User: The target is a NIPSNAP domain-containing protein from unclassified Candidatus Bathyarchaeota.

Target sequence: MVKYITFCEMTPEFLKLQLEERQQYVKSWGRIASDYGIKIVFWGMPIGVREHVVCVFEANGNEEKFFKFQREWLALGTKEAGRYIRNTRSIPVY

Starting nanobody, numbered sequentially: QVQLVESGGGSVQAGGSLRLSCAASGSTSRIEVMGWFRQAPGKEREGVAALRSLSGSTYYADSVKGRFTVSLDNAKNTVYLQMNSLKPEDTALYYCAAVRLYIPEPLEEEDYAYWGQGTQVTVSA

This is the structural model for those sequences.
């Protein structure tokens, strides 16, 4: 069982959203993750770091599923479909 | 990947009704929002109606409120646009669109990821 502590740098467009809208956007990541057997353990909006969202994903066993989730998730969030995620970094924790 | 196929367009006289369908297929279809957009000749594409799939919340442009109804059949992954009391001003190419992430403005096209090819609606006087 692996947890991925994921720090997300968000775009100015995301930062212009109301708090409730930001929360709904982050929560919607969980619906994509569930297609890969991944769930959100917790998330928050950190202060004092360059990133704007921290999200912890829990994957039951398979790093390949996290990679596949990440590819779909970030394709939707960063470039062609969505404008709210600028960059992410994920730190696996055992 | 989500594929969207519209159907149900056609010609009708003013005051008539049409029902558009948009069937979604492809990957597992946790579609967050589905929307209908239209583009009349010489105009920018505009949002008409949209629906958030989980909450059932609906959104309508002021020009269509009370006349158009958007609905979803989850079993078929199909969204419908019931268009009643049609006016010549409703003549346009109608597009279905979808997105798998939350978007704050369902009637704004900017964040929609998947688009159909469009179906023509023509309303004669």
């Amino acid at each position: 069982m692996v947890k991925y502590i994921t720090f997300c740098e968000m775009t100015p467009e995301f930062l212009k959203l109301q708090l409730e809208e930001r929360q709904q956007y982050v929560k919607s990541w969980g619906r994509i993750a569930s297609d890969y057997g991944i769930k959100i353990v917790f998330w928050g909006m950190p202060i004092g770091v360059r990133e704007h969202v921290v999200c912890v994903f829990e994957a039951n066993g398979n790093e390949e599923k996290f990679f596949k989730f990440q590819r779909e998730w970030l394709a939707l969030g960063t470039k062609e479909a969505g404008r709210y995620i600028r960059n992410t970094r994920s730190i696996p924790v055992y | 990947q989500v594929q969207l196929v519209e159907s149900g367009g056609g010609s009708v006289q003013a005051g008539g009704s049409l029902r558009l369908s948009c069937a979604a297929s492809g990957s597992t279809s946790r579609i967050e929002v589905m929307g209908w957009f239209r583009q009349a000749p010489g105009k920018e594409r505009e949002g008409v109606a949209a629906l958030r799939s989980l909450s059932g919340s609906t959104y309508y442009a002021d020009s269509v409120k009370g006349r158009f109804t958007v609905s979803l059949d989850n079993a078929k992954n199909t969204v419908y646009l019931q268009m009643n009391s049609l006016k010549p001003e409703d003549t346009a190419l109608y597009y279905c669109a979808a997105v798998r992430l939350y978007i704050p403005e369902p009637l704004e096209e900017e964040d929609y990821a998947y688009w159909g090819q469009g179906t023509q609606v023509t309303v004669s006087a």

All structures and binding effects here are computed, not measured.

Which binds more strongly, the starting reference or its CDR3 variant Y102F/P104Y?

Model: The reference, by a wide predicted margin. Its Tyr102 lies against target Glu21, Gln24 and Tyr25, and Pro104 against target Leu17 and Tyr84. The variant cannot be placed reliably; losing a hydroxyl or proline's rigidity could be responsible.

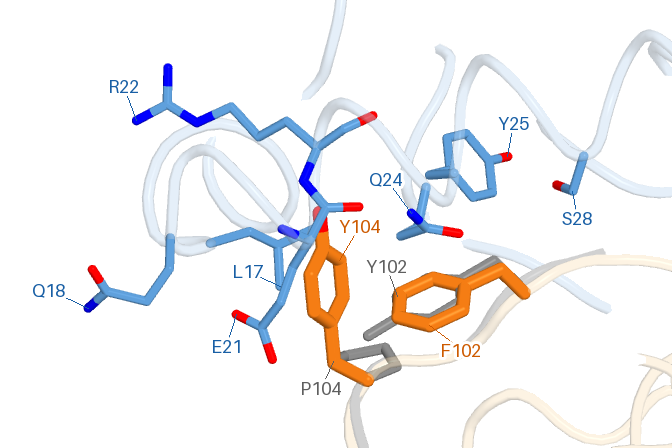
Y102F/P104Y overlaid on the reference pose near target Leu17, Glu21 and Tyr25, with old side chains gray, new ones orange and target residues blue. Each close-up shows one of several predicted models, with close polar atoms joined by dashes; some don't hold up in repeat predictions, and the text doesn't count them.

User: Does Y112P/Y114P impair binding?

Model: Yes, predicted binding is severely impaired. In the reference, Tyr112 grazes target Ala81 and Tyr114 rests on target Leu76. Two prolines may distort the end of CDR3, and no dependable pose emerges.

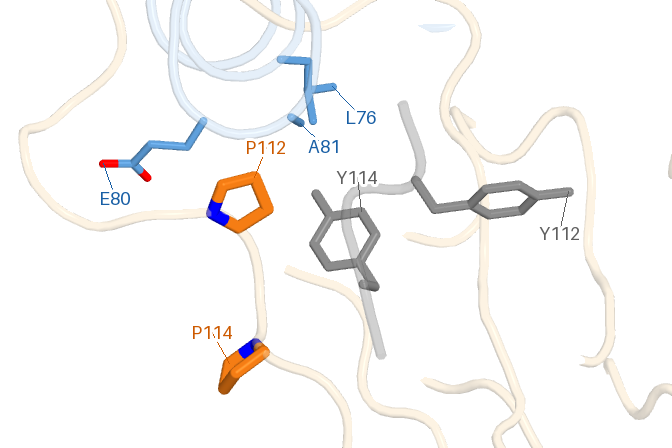
Y112P/Y114P overlaid on the reference pose near target Leu76, Glu80 and Ala81.

User: Is R30S/P104L/E109P/D111N harmful or helpful?

Model: Harmful, in the prediction. CDR1's Ser30 hydrogen-bonds to target Asp35 instead of Ser34. Leu104 and Asn111 lose target Tyr84, and a salt bridge to target Arg83 becomes a hydrogen bond. Position 109 makes no lasting contact either way. The pose shifts, adding contacts elsewhere but pulling the binder's Arg100 and Leu101 off target Leu76.

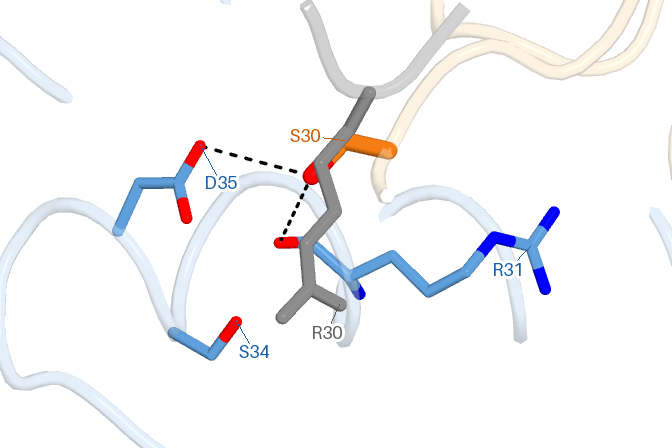
R30S beside target Arg31, Ser34 and Asp35.

User: Does L54F/Y112V compromise recognition?

Model: Yes, predicted recognition suffers badly, with no credible pose. CDR2's Leu54 lies against target Arg31, where phenylalanine may be too bulky. Valine also removes an aromatic ring that might support CDR3.

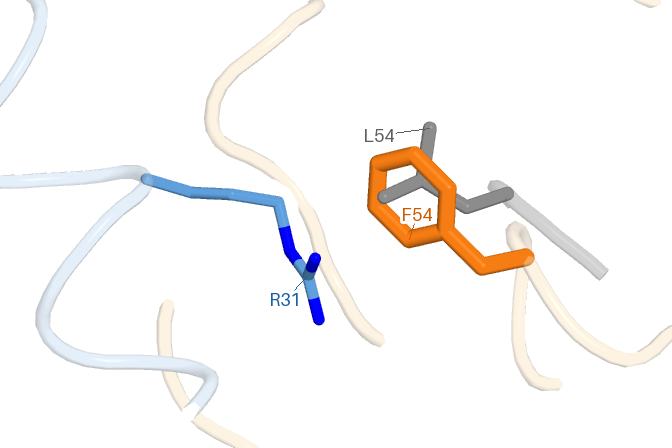
L54F beside target Arg31.

User: True or false: P104R/Y114W costs some binding.

Model: True, predicted binding drops. Arg104 gains a salt bridge to target Glu21 but leaves target Tyr84, while Trp114 gives up target Leu76 and only brushes Glu72. The binder's Arg100 also loses Leu76. The new charge pair apparently cannot repay the lost packing.

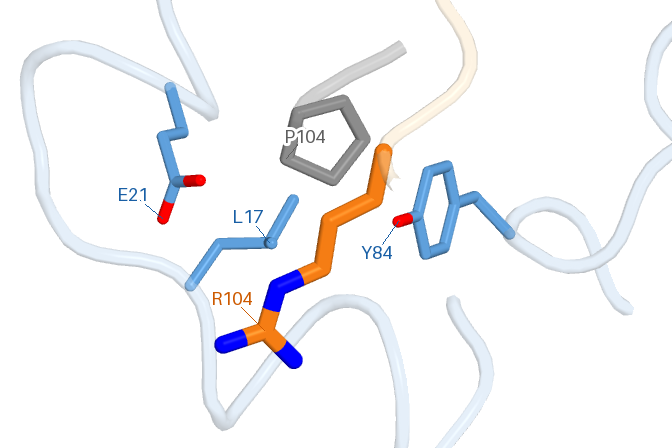
P104R among target Leu17, Glu21 and Tyr84.

User: How does E32Y/Y102M rank against the reference?

Model: Far weaker in the prediction, with its placement uncertain. It removes both the salt bridge from CDR1's Glu32 to target Arg31 and the ring that Tyr102 lays along the target helix.

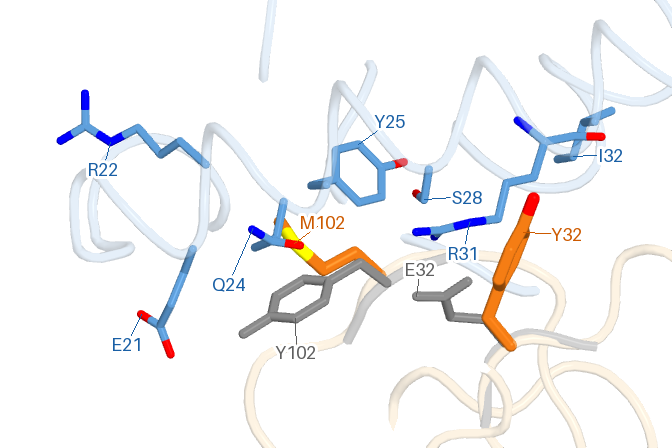
E32Y/Y102M overlaid on the reference pose near target Gln24, Tyr25 and Arg31.

User: Does R100E/L101Q/Y102F/E110L impair binding?

Model: Yes, heavily, as modelled, and the pose is unresolved. Arg100 pairs with target Asp35 and Glu72, which would probably repel glutamate. Leu101 sits among target Tyr25, Trp29, Ile32 and Leu76, a greasy setting for glutamine. Leucine also cannot replace Glu110's salt bridge to target Arg83.

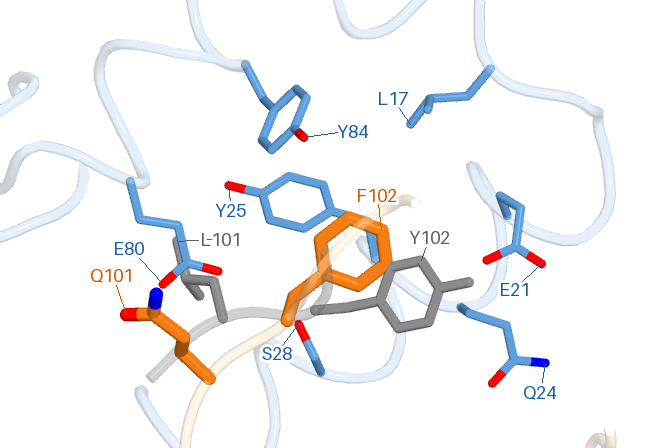
L101Q and Y102F near target Gln24, Tyr25 and Ser28.

User: Does T28L/R30N/L101R/P104V help or harm?

Model: It is predicted to do great harm, leaving no trustworthy pose. Thr28 has no stable contact to lose, but Arg30 and Pro104 both touch the target, and Arg101 would bring charge into Leu101's hydrophobic site.

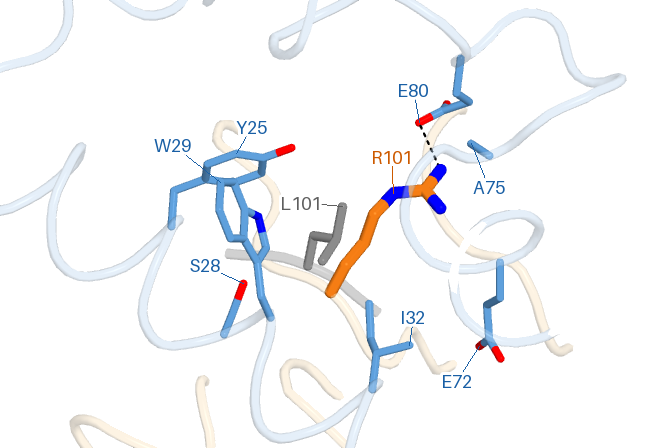
L101R near target Tyr25, Trp29 and Ile32.

User: Is recognition compromised by E32Y/R100G/Y102V/D111N?

Model: Yes, severely in the model, which cannot settle on a placement. The variant strips out the charges pairing with target Arg31, Asp35, Glu72 and Arg83, along with the binder's Tyr102 ring.

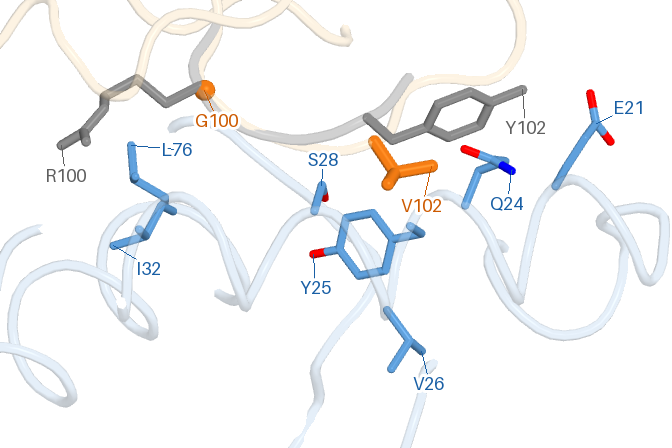
R100G/Y102V overlaid on the reference pose near target Tyr25, Ile32 and Leu76.

User: True or false: T28Y/Y102D/E110W/Y112K loses binding.

Model: True, the predicted loss is large and the pose indeterminate. Asp102 would put negative charge near target Glu21, and Trp110 cannot form a salt bridge with target Arg83. Positions 28 and 112 have little direct contact to lose.

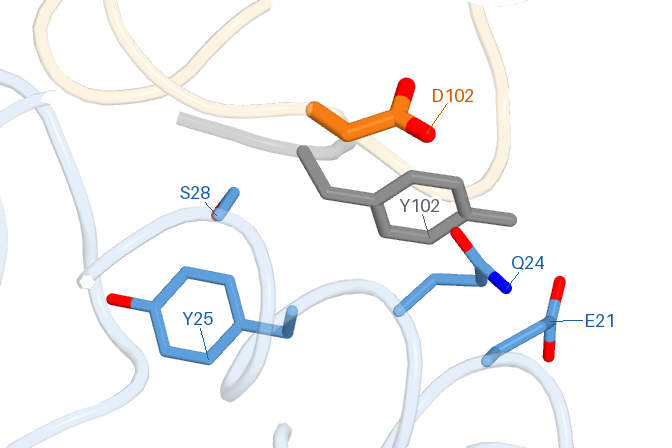
Y102D overlaid on the reference pose near target Glu21, Gln24 and Tyr25.

User: Which is stronger, S27R/R100K/D111N/Y114F or the reference?

Model: The variant is predicted to be stronger and becomes the reference. CDR1's Arg27 forms salt bridges with target Asp35 and Glu72, where serine had no steady partner. Lys100 keeps target Ile32, Leu76 and Glu72 but releases Asp35, and Phe114 keeps Leu76. Asn111 trades target Arg83 and Tyr84 for a backbone hydrogen bond with Ala81. The added positive charge plausibly helps, though no mutation is isolated.

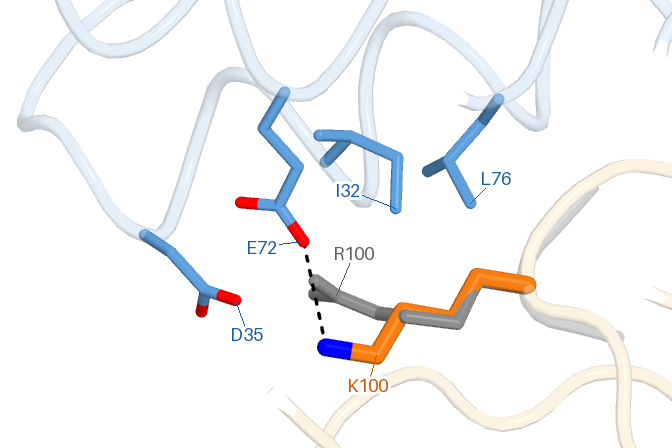
R100K among target Ile32, Asp35, Glu72 and Leu76.

User: Does L101M/E110R impair binding of this new reference?

Model: Yes, predicted binding weakens. Met101 reaches further, adding target Trp29, Ile32, Trp73 and Gly77 while leaving Ser28. Arg110, however, loses the salt bridge to target Arg83 and merely skims Glu80. The charge reversal may outweigh the wider packing.

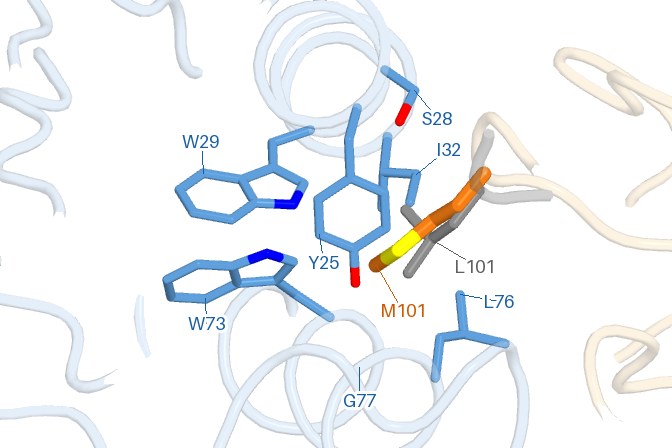
L101M among target Tyr25, Trp29, Trp73 and Leu76.

User: Is L101G/Y102N helpful or harmful?

Model: Very harmful, by prediction, with no convincing pose. Glycine removes the side chain touching target Tyr25, Ser28 and Leu76, and asparagine replaces the neighboring ring, probably leaving CDR3 little to grip with.

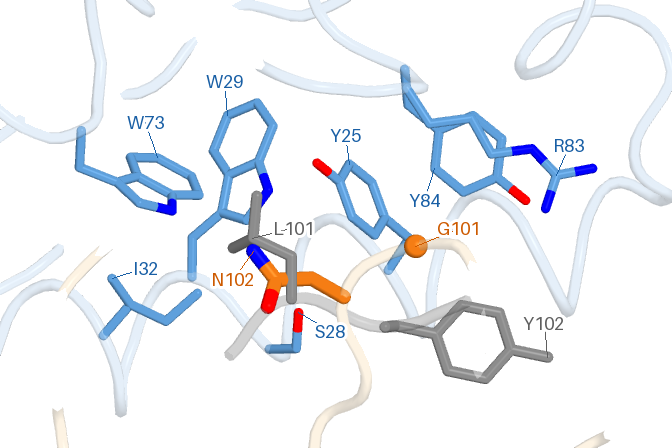
L101G/Y102N near target Tyr25, Ser28 and Trp29.

User: Does R27K/S29D/R30H/L101Q compromise recognition?

Model: Yes, modelled recognition falls steeply and placement is unreliable. The reference's Arg27, Ser29 and Arg30 all engage target Asp35. Aspartate would likely repel it, lysine and histidine have shorter reach, and Gln101 again makes a hydrophobic contact polar.

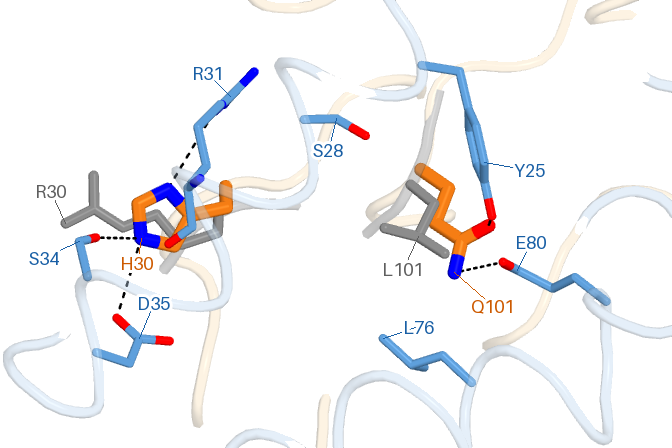
R30H and L101Q near target Tyr25, Arg31, Asp35 and Leu76.

User: True or false: S55D/E105K costs some binding.

Model: False, it gains predicted binding and becomes the reference. Neither position 55 in CDR2 nor 105 in CDR3 touches the target consistently, before or after, so contacts do not explain the gain.

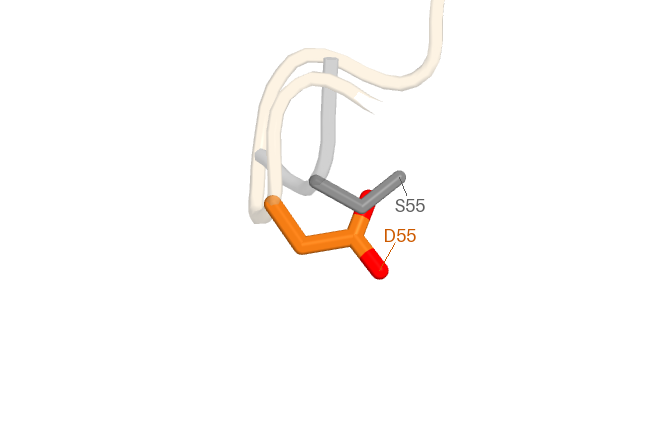
S55D, with no target residue close enough to draw.

User: How does L101M/N111T rank against that reference?

Model: The reference is predicted to bind much more strongly. Met101 touches target Ser28 and Ile32 but loses Tyr25 and Leu76. Thr111 leans on target Arg83, where asparagine only skirted the loop. The binder's Lys100 and Phe114 also leave Leu76, and its Ser29 loses target Asp35, suggesting a broadly loosened fit.

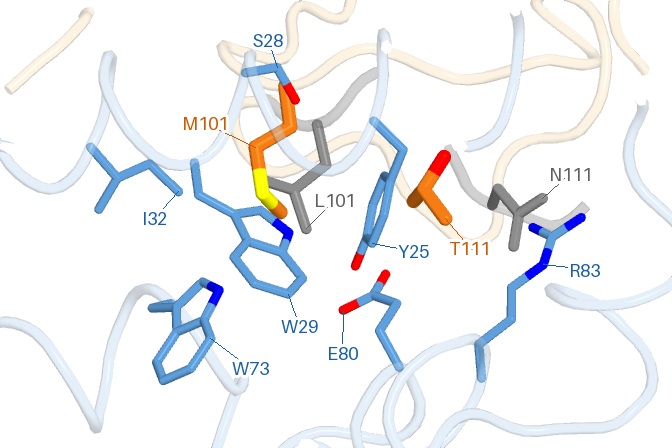
L101M/N111T near target Ser28, Ile32 and Arg83.

User: Does R27K/N111Y impair binding?

Model: Yes, greatly, in the prediction. Lys27 keeps neither arginine's hydrogen bond to target Tyr36 nor its salt bridge to Glu72. Tyr111 settles against target Arg83, but the binder's Pro104 loses target Tyr84 and its Phe114 loses Leu76, perhaps because the bulky ring displaces CDR3.

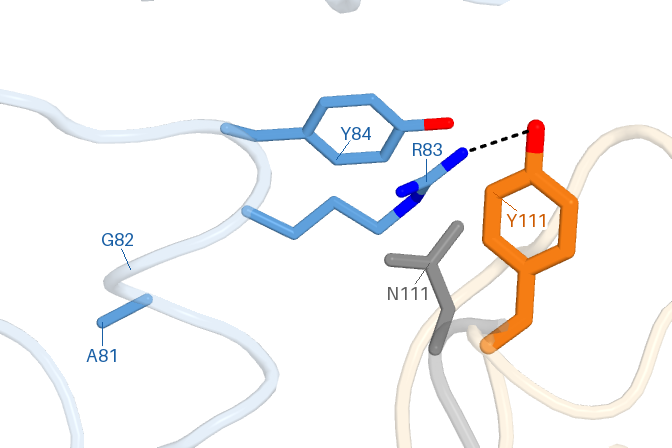
N111Y beside target Ala81, Gly82, Arg83 and Tyr84.

User: Which design is best overall, and what does this target want?

Model: The best carries S27R, S55D, R100K, E105K, D111N and Y114F: QVQLVESGGGSVQAGGSLRLSCAASGRTSRIEVMGWFRQAPGKEREGVAALRSLDGSTYYADSVKGRFTVSLDNAKNTVYLQMNSLKPEDTALYYCAAVKLYIPKPLEEENYAFWGQGTQVTVSA

Its predicted binding is far better than the start's, with moderate confidence in the interface.

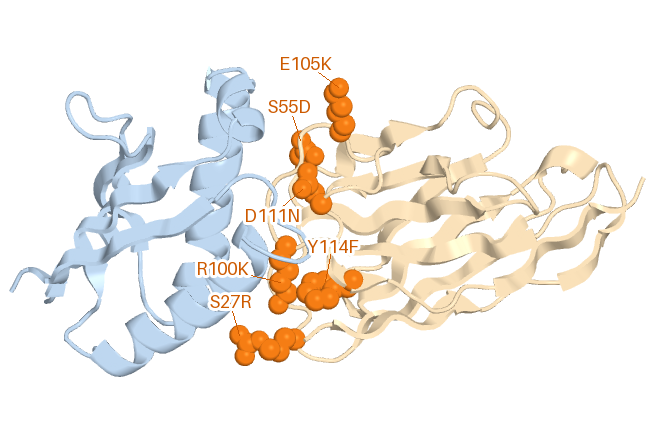
The final complex, target pale blue and binder pale orange, with changed side chains as orange spheres.

The predictions favor a hydrophobic CDR3 core: Leu101 against target Tyr25, Ser28 and Leu76; Tyr102 along target Glu21, Gln24 and Tyr25, with a backbone hydrogen bond to Ser28; Pro104 against target Leu17 and Tyr84; and Phe114 on target Leu76.

Around it, they favor complementary charges. The binder's Arg27 and Lys100 pair with target Glu72, its Arg30 and Ser29 engage target Asp35, and its Glu32 pairs with target Arg31.

They disfavor polar or tiny residues at binder position 101, replacing Tyr102 or Pro104, acids facing target Asp35 or Glu72, and changes that pull CDR3 off target Leu76. Every variant combines mutations, so these individual preferences remain inferences.